Mutating a minibinder against a flavin reductase-like protein

The target was a flavin reductase-like domain-containing protein from Bacillota, and the binder was an 83-residue minibinder.

Target sequence: MSEEILRKLSYGMYIISTWDQGRPTGCAANSVMQITASPAAVLVSINHKHYTRGCIDRAGSFAVSVLAGDSDPELIRIFGFQSGREINKFAEASYRIEGHLPIILDCCGYLTCKVTDRMETATHTLFLGEVQETGVFGERQPMTYEDYRKNIKH

Starting binder sequence: MKKSFSDIDPSQILVKEDFPDATVYVVREDDGSLYYYVVLDDGEVFQMGPMEINLEDDVDEDELYAAMDKNKDLKKILSELLN

This is the structural model for those sequences.
Amino acid sequence: MSEEILRKLSYGMYIISTWDQGRPTGCAANSVMQITASPAAVLVSINHKHYTRGCIDRAGSFAVSVLAGDSDPELIRIFGFQSGREINKFAEASYRIEGHLPIILDCCGYLTCKVTDRMETATHTLFLGEVQETGVFGERQPMTYEDYRKNIKH
Amino acid sequence: MKKSFSDIDPSQILVKEDFPDATVYVVREDDGSLYYYVVLDDGEVFQMGPMEINLEDDVDEDELYAAMDKNKDLKKILSELLN
């Protein structure tokens, strides 16, 4: 099967965050989609082996921080290229607590979500989240996955 | 995770970098997960990860080298090997 068309799907870039028994943790992902508007609901897809997945499952909630095109690229290294099992990723990032969840400050804004359902695939858990609170941090343009791919070549 | 480095097919190694007394590899395992493997000169192996990035595309080698260079836990382990 040709996979070329799969690479033409469009995505943003996000930090997905939650609690690990009182400590903040999270991961980097492009796999976030709003699926309903009333009520607002989003779907996030997290690999079974990622530490953040188990934390979301136990916490029953997660936040989505929408990265800006000009967000510090170090955020993706901190959250995407390390496991949170052994380290506190939020020691390296500016964050705040909103709606009882940790959210990244260097971004466009955030959603906080209550997990209302989940679906298992062969490799990923899909979490359905009903949006509880939102916030916007100024007038920044969202980072696209295409922008991310272009920037790593520089 | 308890995979031995000897079970890793060379084609699963995305990048490697030599350090004093160790070599560090980034390995994509059969399920697509990315790990760091620190292989000491004496054959002892430490596995770190998996990386928590959820993308559909292969990760660029330059990005993996940059991530390895800036990984503080990796540098701590390598630093301790020099003692």

The site on the target took in a strand from G26 to A29, loops bearing K49, H50 and F81 through I87, and helical residues including R77, K89, Y145, Y148 and R149. It offered exposed backbone, aromatic side chains and many charged groups. Nothing was measured: all structures and effects on binding are a model's predictions. Each variant was made from the running best and compared with it, and every mutation was in the binder.

1. M51N and N71Y were made together. M51 had rested against target F81 and hydrogen-bonded through its backbone to target H50, while N71 only grazed target F81 and Q82. The predicted interaction with the target suffered, and the starting design was retained. The variant could not be placed reliably. Losing the hydrophobic methionine or crowding F81 with a tyrosine could each have been responsible.

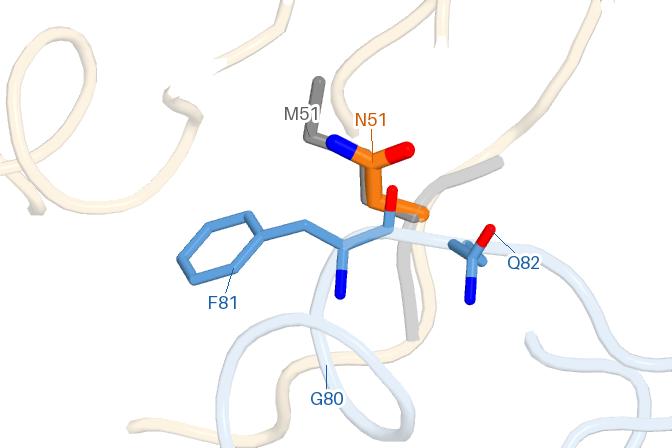
M51N near target G80, F81 and Q82, with the old side chain in gray, the new one in orange and target residues in blue. These views use one predicted model apiece and draw its polar contacts as dashes; the description keeps to bonds found in a majority of the models.

2. P50E was paired with D73L. P50 had leaned on target K49, and D73 had made glancing contact with target E86 and I87. The verdict was reduced predicted binding, and both mutations were dropped. No dependable complex emerged, so the cause stayed open. A glutamate near a lysine and a leucine near an isoleucine looked compatible, but suitable neighbors did not guarantee a fit.

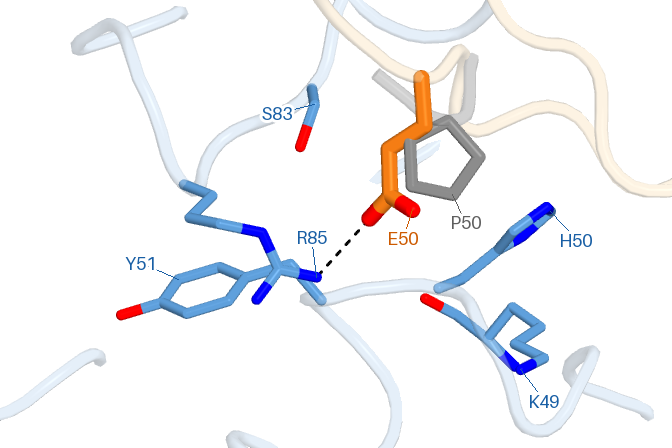
P50E with target K49, H50, Y51, S83 and R85.

3. E63A shortened a residue in the binder's first helix that had touched target F81 and I152 and hydrogen-bonded to target Y148. The binder ended up binding about as well as before in the model, and the running best stood. A63 kept only the I152 contact, while binder N54 gained a hydrogen bond to the backbone of target A28. The bond to Y148 appeared dispensable in this setting.

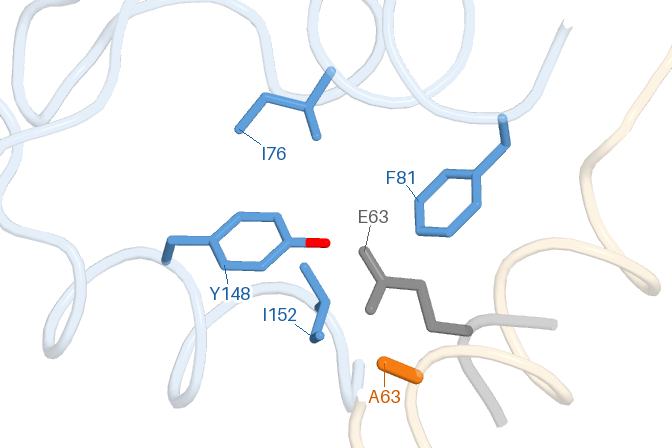
E63A with target I76, F81, Y148 and I152.

4. D57E lengthened an acidic loop residue that had formed salt bridges with target R7 and R149 and a hydrogen bond with target Y145. It seemed to leave predicted affinity intact and was not adopted. E57 still lay against Y145 and paired with R149, but lost the R7 bridge and the hydrogen bond. Elsewhere, binder N54 again bonded to target A28, and binder D60 met target K153. This basic patch apparently accepted either acid.

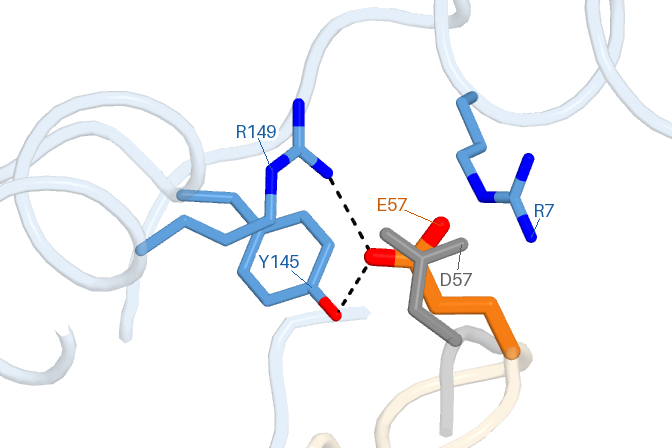
D57E with target R7, Y145 and R149.

5. L55W enlarged a loop residue that had sat against target M13, N30 and Y145. Set against the running best, this variant was a stronger predicted binder, and it took over that role. W55 kept those neighbors and also reached target A28, A29, I76 and Y148. The broad indole ring probably filled a largely hydrophobic pocket that leucine had only partly occupied. Binder N54's bond to A28 appeared here too, but it had also accompanied the preceding neutral variants, making it a less likely explanation.

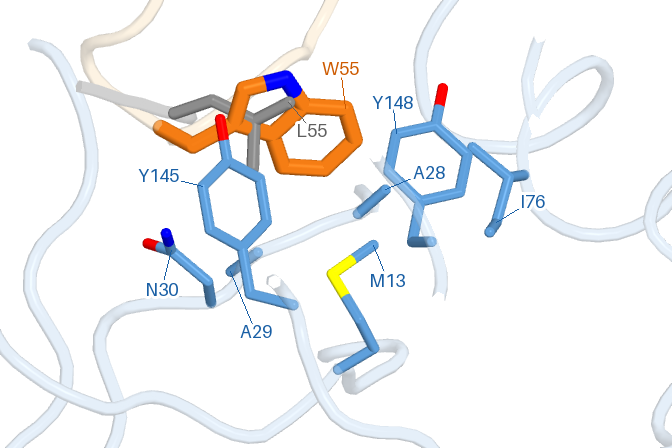
L55W among target M13, A28, A29, N30, I76, Y145 and Y148.

6. N54H was combined with D58P. N54 had hydrogen-bonded to target H50 and to the backbone of target A28, N30 and N47, and D58's backbone had bonded to target R149. The modelled interaction suffered, so the L55W design stayed. H54 preserved most of the asparagine's bonds and added contact with target C27, whereas P58 lost the R149 bond and only brushed target K153. Proline restricts the backbone and lacks an amide hydrogen, which may have strained the loop, but the bulkier histidine could not be ruled out.

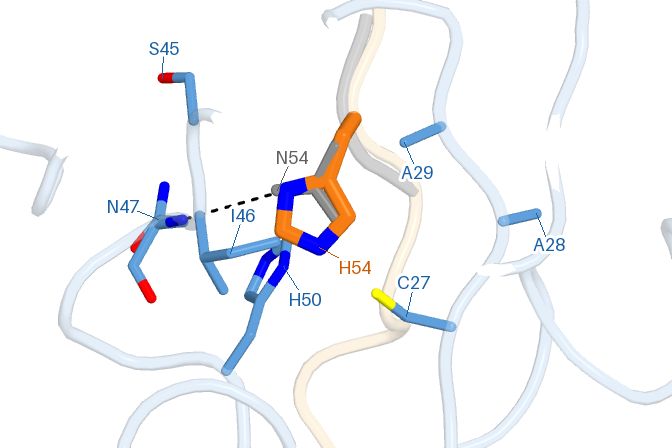
N54H with target C27, A28, A29, I46, N47 and H50.

7. E52Y replaced a loop glutamate nestled among target C27, H50, Y51 and S83. Its side chain had hydrogen-bonded to T52 and to the backbone of Y51, T52 and G84 on the target, and had formed a salt bridge with target K89. The verdict was sharply reduced predicted binding, and the mutation was rejected. The model found no convincing way to seat the variant. A large, neutral ring was presumably a poor substitute for a carboxylate surrounded by hydrogen-bond donors.

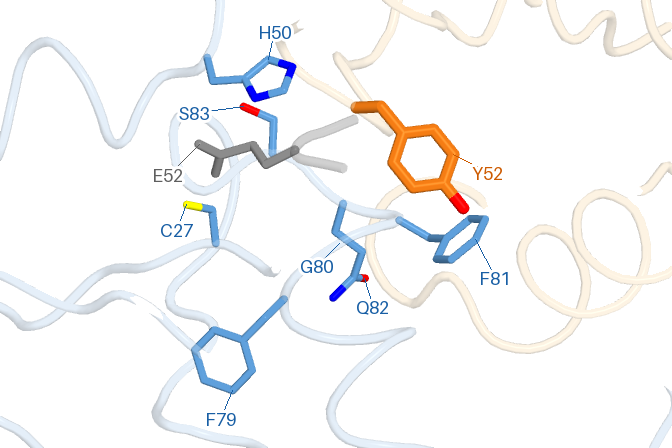
E52Y laid onto the earlier design's pose, with target C27, H50, G80, F81 and S83.

8. W55L and K72P came next. W55 had spanned the pocket lined by target M13, A28, A29, I76, Y145 and Y148, and K72, in the binder's second helix, had been at the fringe of target E92. The binder ended up binding worse in the prediction, and neither mutation was kept. L55 reached only target M13, N30 and Y145, while P72 skimmed target R77, Q82 and E92. Since variant 5 had isolated the advantage of tryptophan, its removal probably explained at least part of the decline, though the proline may have contributed.

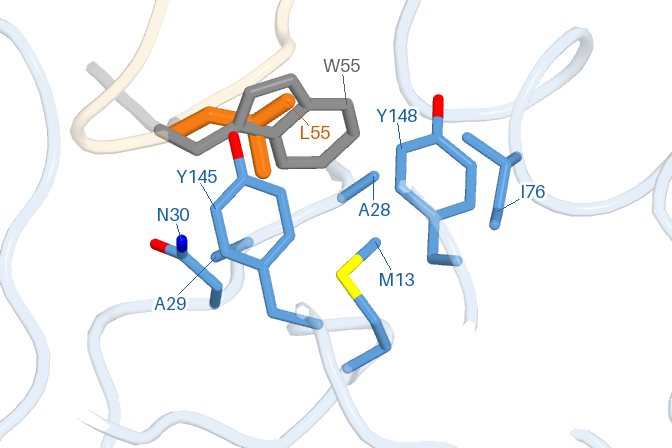
W55L among target M13, A28, A29, I76, Y145 and Y148.

9. K70I changed a helical lysine that had formed a salt bridge with target E74, lain along target R77 and bonded to it through the backbone. Predicted affinity seemed undiminished but no higher, so the running best kept its lysine. I70 gave up both polar interactions and rested against target E74, R77 and I78. Nonpolar contact may have offset their loss, as exposed salt bridges often contribute little.

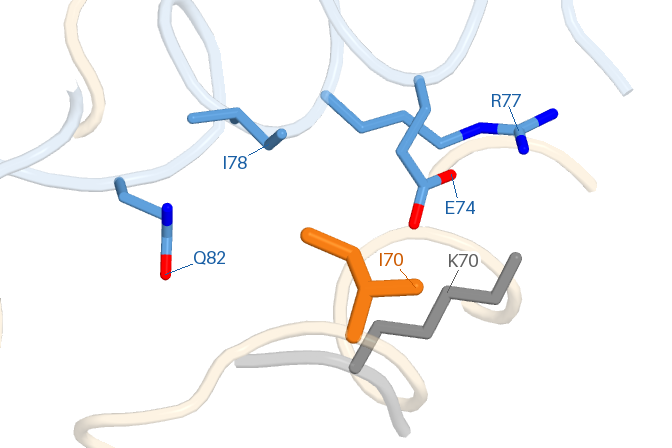
K70I with target E74, R77, I78 and Q82.

10. E52Q was made with E63A. E52 had held its hydrogen-bond network and the bridge to target K89, while E63 had bonded to target Y148 and by now also paired with target R149. This variant was a far weaker predicted binder than the running best and was discarded. Its position on the target was uncertain. E63A alone had been neutral, albeit before L55W, so suspicion fell on E52Q. Glutamine keeps glutamate's shape but loses the charge and turns an acceptor oxygen into a donor group, which could have disrupted the network.

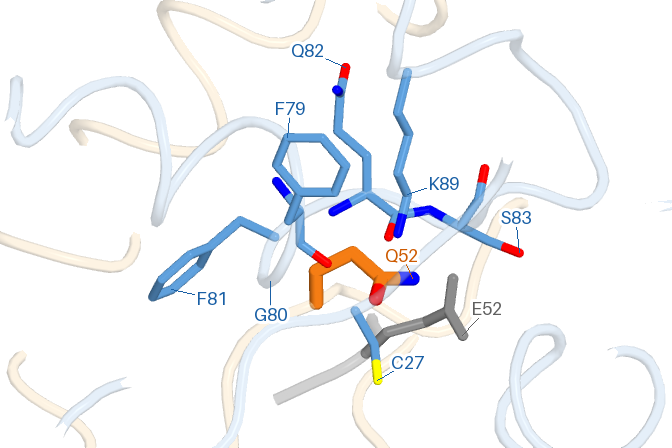
E52Q laid onto the earlier design's pose, with target C27, G80, S83 and K89.

11. P50A replaced the loop proline beside target K49. The predicted interaction benefited, and this variant became the running best, carrying L55W with it. A50 still touched K49, and the differences lay elsewhere. Binder S33 took over binder D31's close contact with K49, the backbone of binder Q47 bonded to target R85, and binder I77 reached target E86, while a few other contacts lapsed. Removing the proline ring may have let the loop settle more comfortably, since the alanine's own contact did not explain the gain.

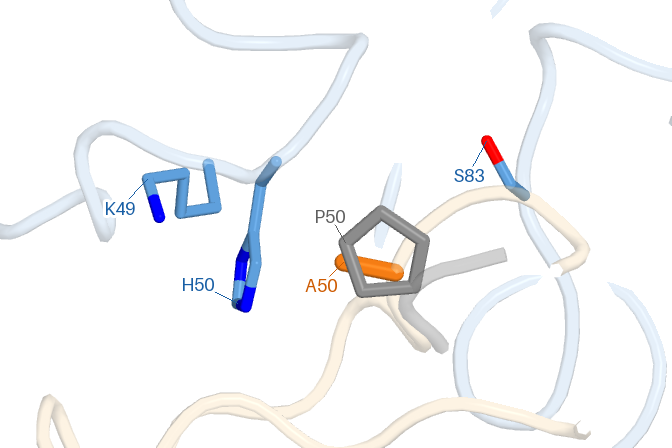
P50A with target K49, H50 and S83.

12. A67V added bulk to a helical alanine facing target F81. The verdict was essentially unchanged predicted binding, and alanine was retained. V67 kept the F81 contact, while binder N71 and D73 picked up polar interactions with target R77. There appeared to be room for valine, but no net reward for filling it.

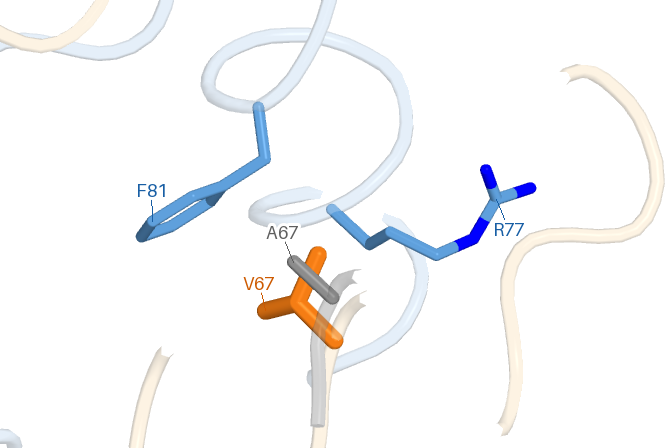
A67V with target R77 and F81.

13. A67L put a leucine in place of the same alanine against target F81. The binder ended up binding much worse in the model, and the running best was unchanged. L67 lost F81 and met target I152 instead, and the contacts from binder S33 to target K49 and from binder I77 to target E86 disappeared. Leucine reaches farther than alanine or valine, and it probably overfilled the space and shifted the binder.

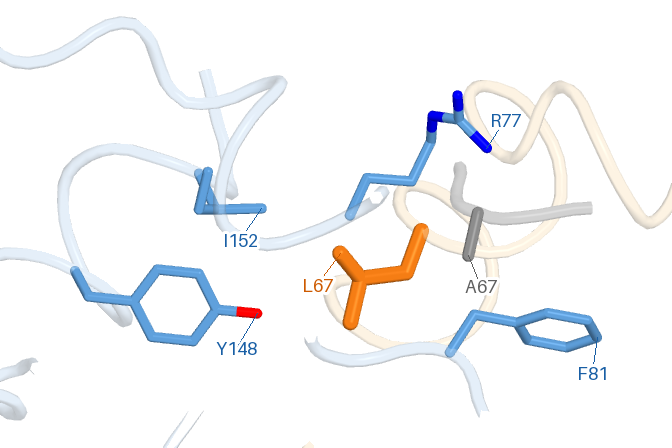
A67L with target R77, F81, Y148 and I152.

14. G49S gave a side chain to a loop glycine whose backbone had hydrogen-bonded to target E86. It seemed to diminish predicted affinity severely and was set aside. No credible bound arrangement was found. Glycine can adopt backbone angles and fit gaps that other residues cannot, and either property may have been needed here.

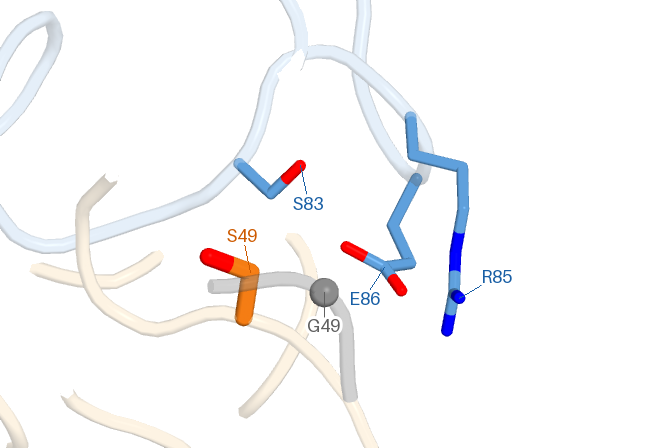
G49S laid onto the earlier design's pose, with target S83, R85 and E86.

15. E63I replaced the helical glutamate that had touched target F81, Y148 and I152 and hydrogen-bonded to Y148. Against the running best, the variant was a much weaker predicted binder and went no further. The model could not settle on a complex. Alanine had been tolerated here in the starting design, so the missing hydrogen bond was unlikely to be the whole cause. Isoleucine branches next to the backbone and may have crowded the target or disturbed the helix.

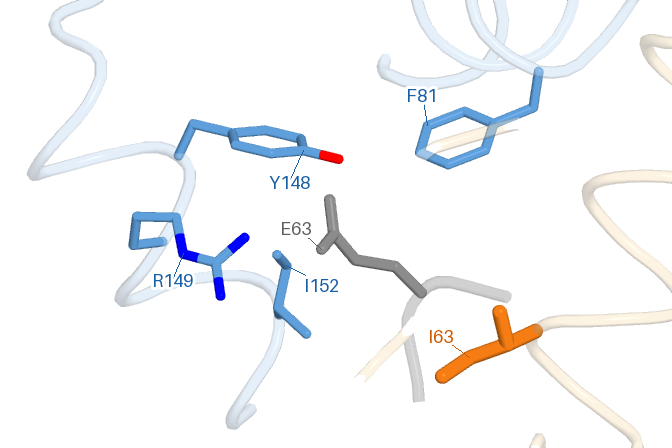
E63I laid onto the earlier design's pose, with target F81, Y148, R149 and I152.

16. M48S and D73G were introduced together. M48 had lain against target E86, and D73 had touched target I87 while sitting near the like charge of target E92. The predicted interaction benefited, and both mutations joined L55W and P50A in the running best. S48 made only faint contact with target R85 and E86, and the backbone of G73 bonded to target Q82. Binder N71 gained hydrogen bonds to target R77 and the backbone of target F81, and binder D60 formed a salt bridge with target K153. Less repulsion and a closer approach were plausible reasons, but neither mutation was tested alone.

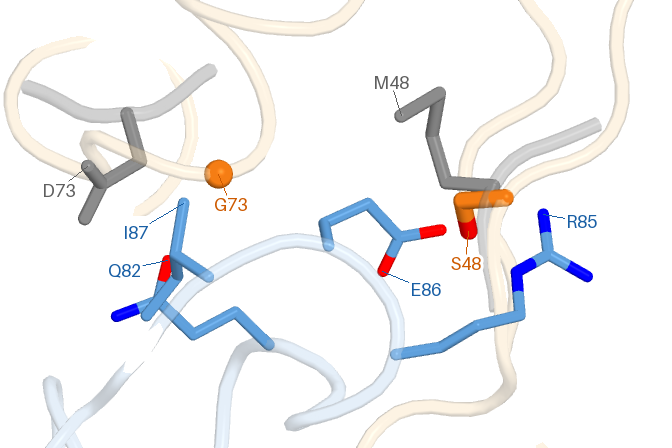
D73G and M48S with target Q82, R85, E86 and I87.

17. G49K placed a lysine at the glycine whose backbone had bonded to target E86. The verdict was greatly reduced predicted binding, so glycine stayed. The variant had no trustworthy placement, despite the possibility of a salt bridge to E86. With small, neutral serine and long, charged lysine both faring badly, the likely problem was having a side chain at all.

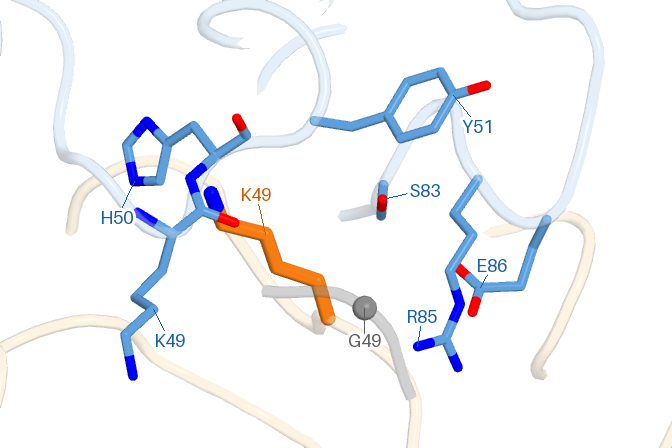
G49K laid onto the earlier design's pose, with target K49, H50, S83, R85 and E86.

18. E52M swapped in methionine for the glutamate bonded to target Y51, T52, G84 and K89. The binder ended up binding far worse in the prediction, and the mutation was not kept. Its bound position was unresolved. Methionine is flexible and of similar length, so size was an unlikely cause. Like tyrosine and glutamine, it lacked the carboxylate that this pocket appeared to need.

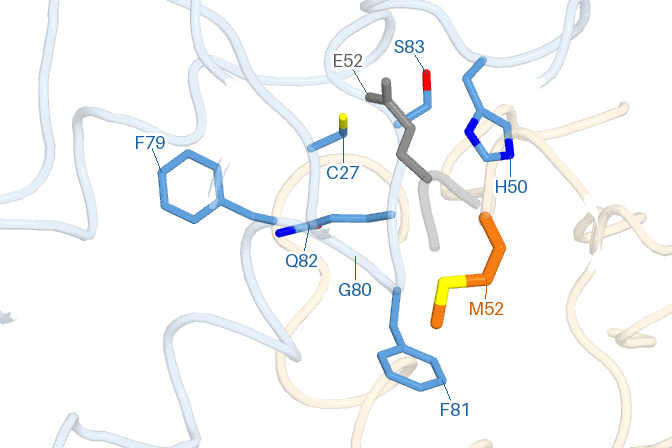
E52M laid onto the earlier design's pose, with target C27, H50, G80, F81 and S83.

The best design overall was variant 16, carrying M48S, P50A, L55W and D73G. Its predicted binding was far better than the starting design's, and its interface was modelled with confidence.

Final binder sequence: MKKSFSDIDPSQILVKEDFPDATVYVVREDDGSLYYYVVLDDGEVFQSGAMEINWEDDVDEDELYAAMDKNKGLKKILSELLN

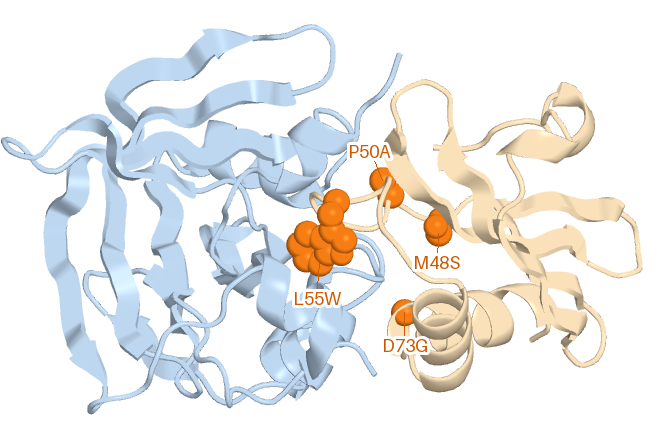
The whole final complex, with the target in pale blue, the binder in pale orange and the side chains that differ from the start as orange spheres.

The predictions favored an interface built around the binder loop from positions 49 to 55. They called for glutamate at 52, meeting target K89 and the donors of Y51, T52 and G84, and for tryptophan over leucine at 55, in the pocket bounded by target M13, A28, A29, I76, Y145 and Y148. They favored glycine at 49 and alanine over proline at 50. Serine at 48 and glycine at 73 were supported only as a pair.

Target F81 formed another center, surrounded by binder M51, I53, V59, E63, L64 and A67, where alanine or valine suited position 67 and glutamate or alanine suited 63. The edges looked more forgiving, with lysine or isoleucine accepted at 70 and either acid at 57, although binder D58 had taken over the salt bridges to target R7 and R149 in the final model. Above all, the predictions argued against removing the carboxylate at 52, adding a side chain at 49, or introducing leucine at 67 or isoleucine at 63.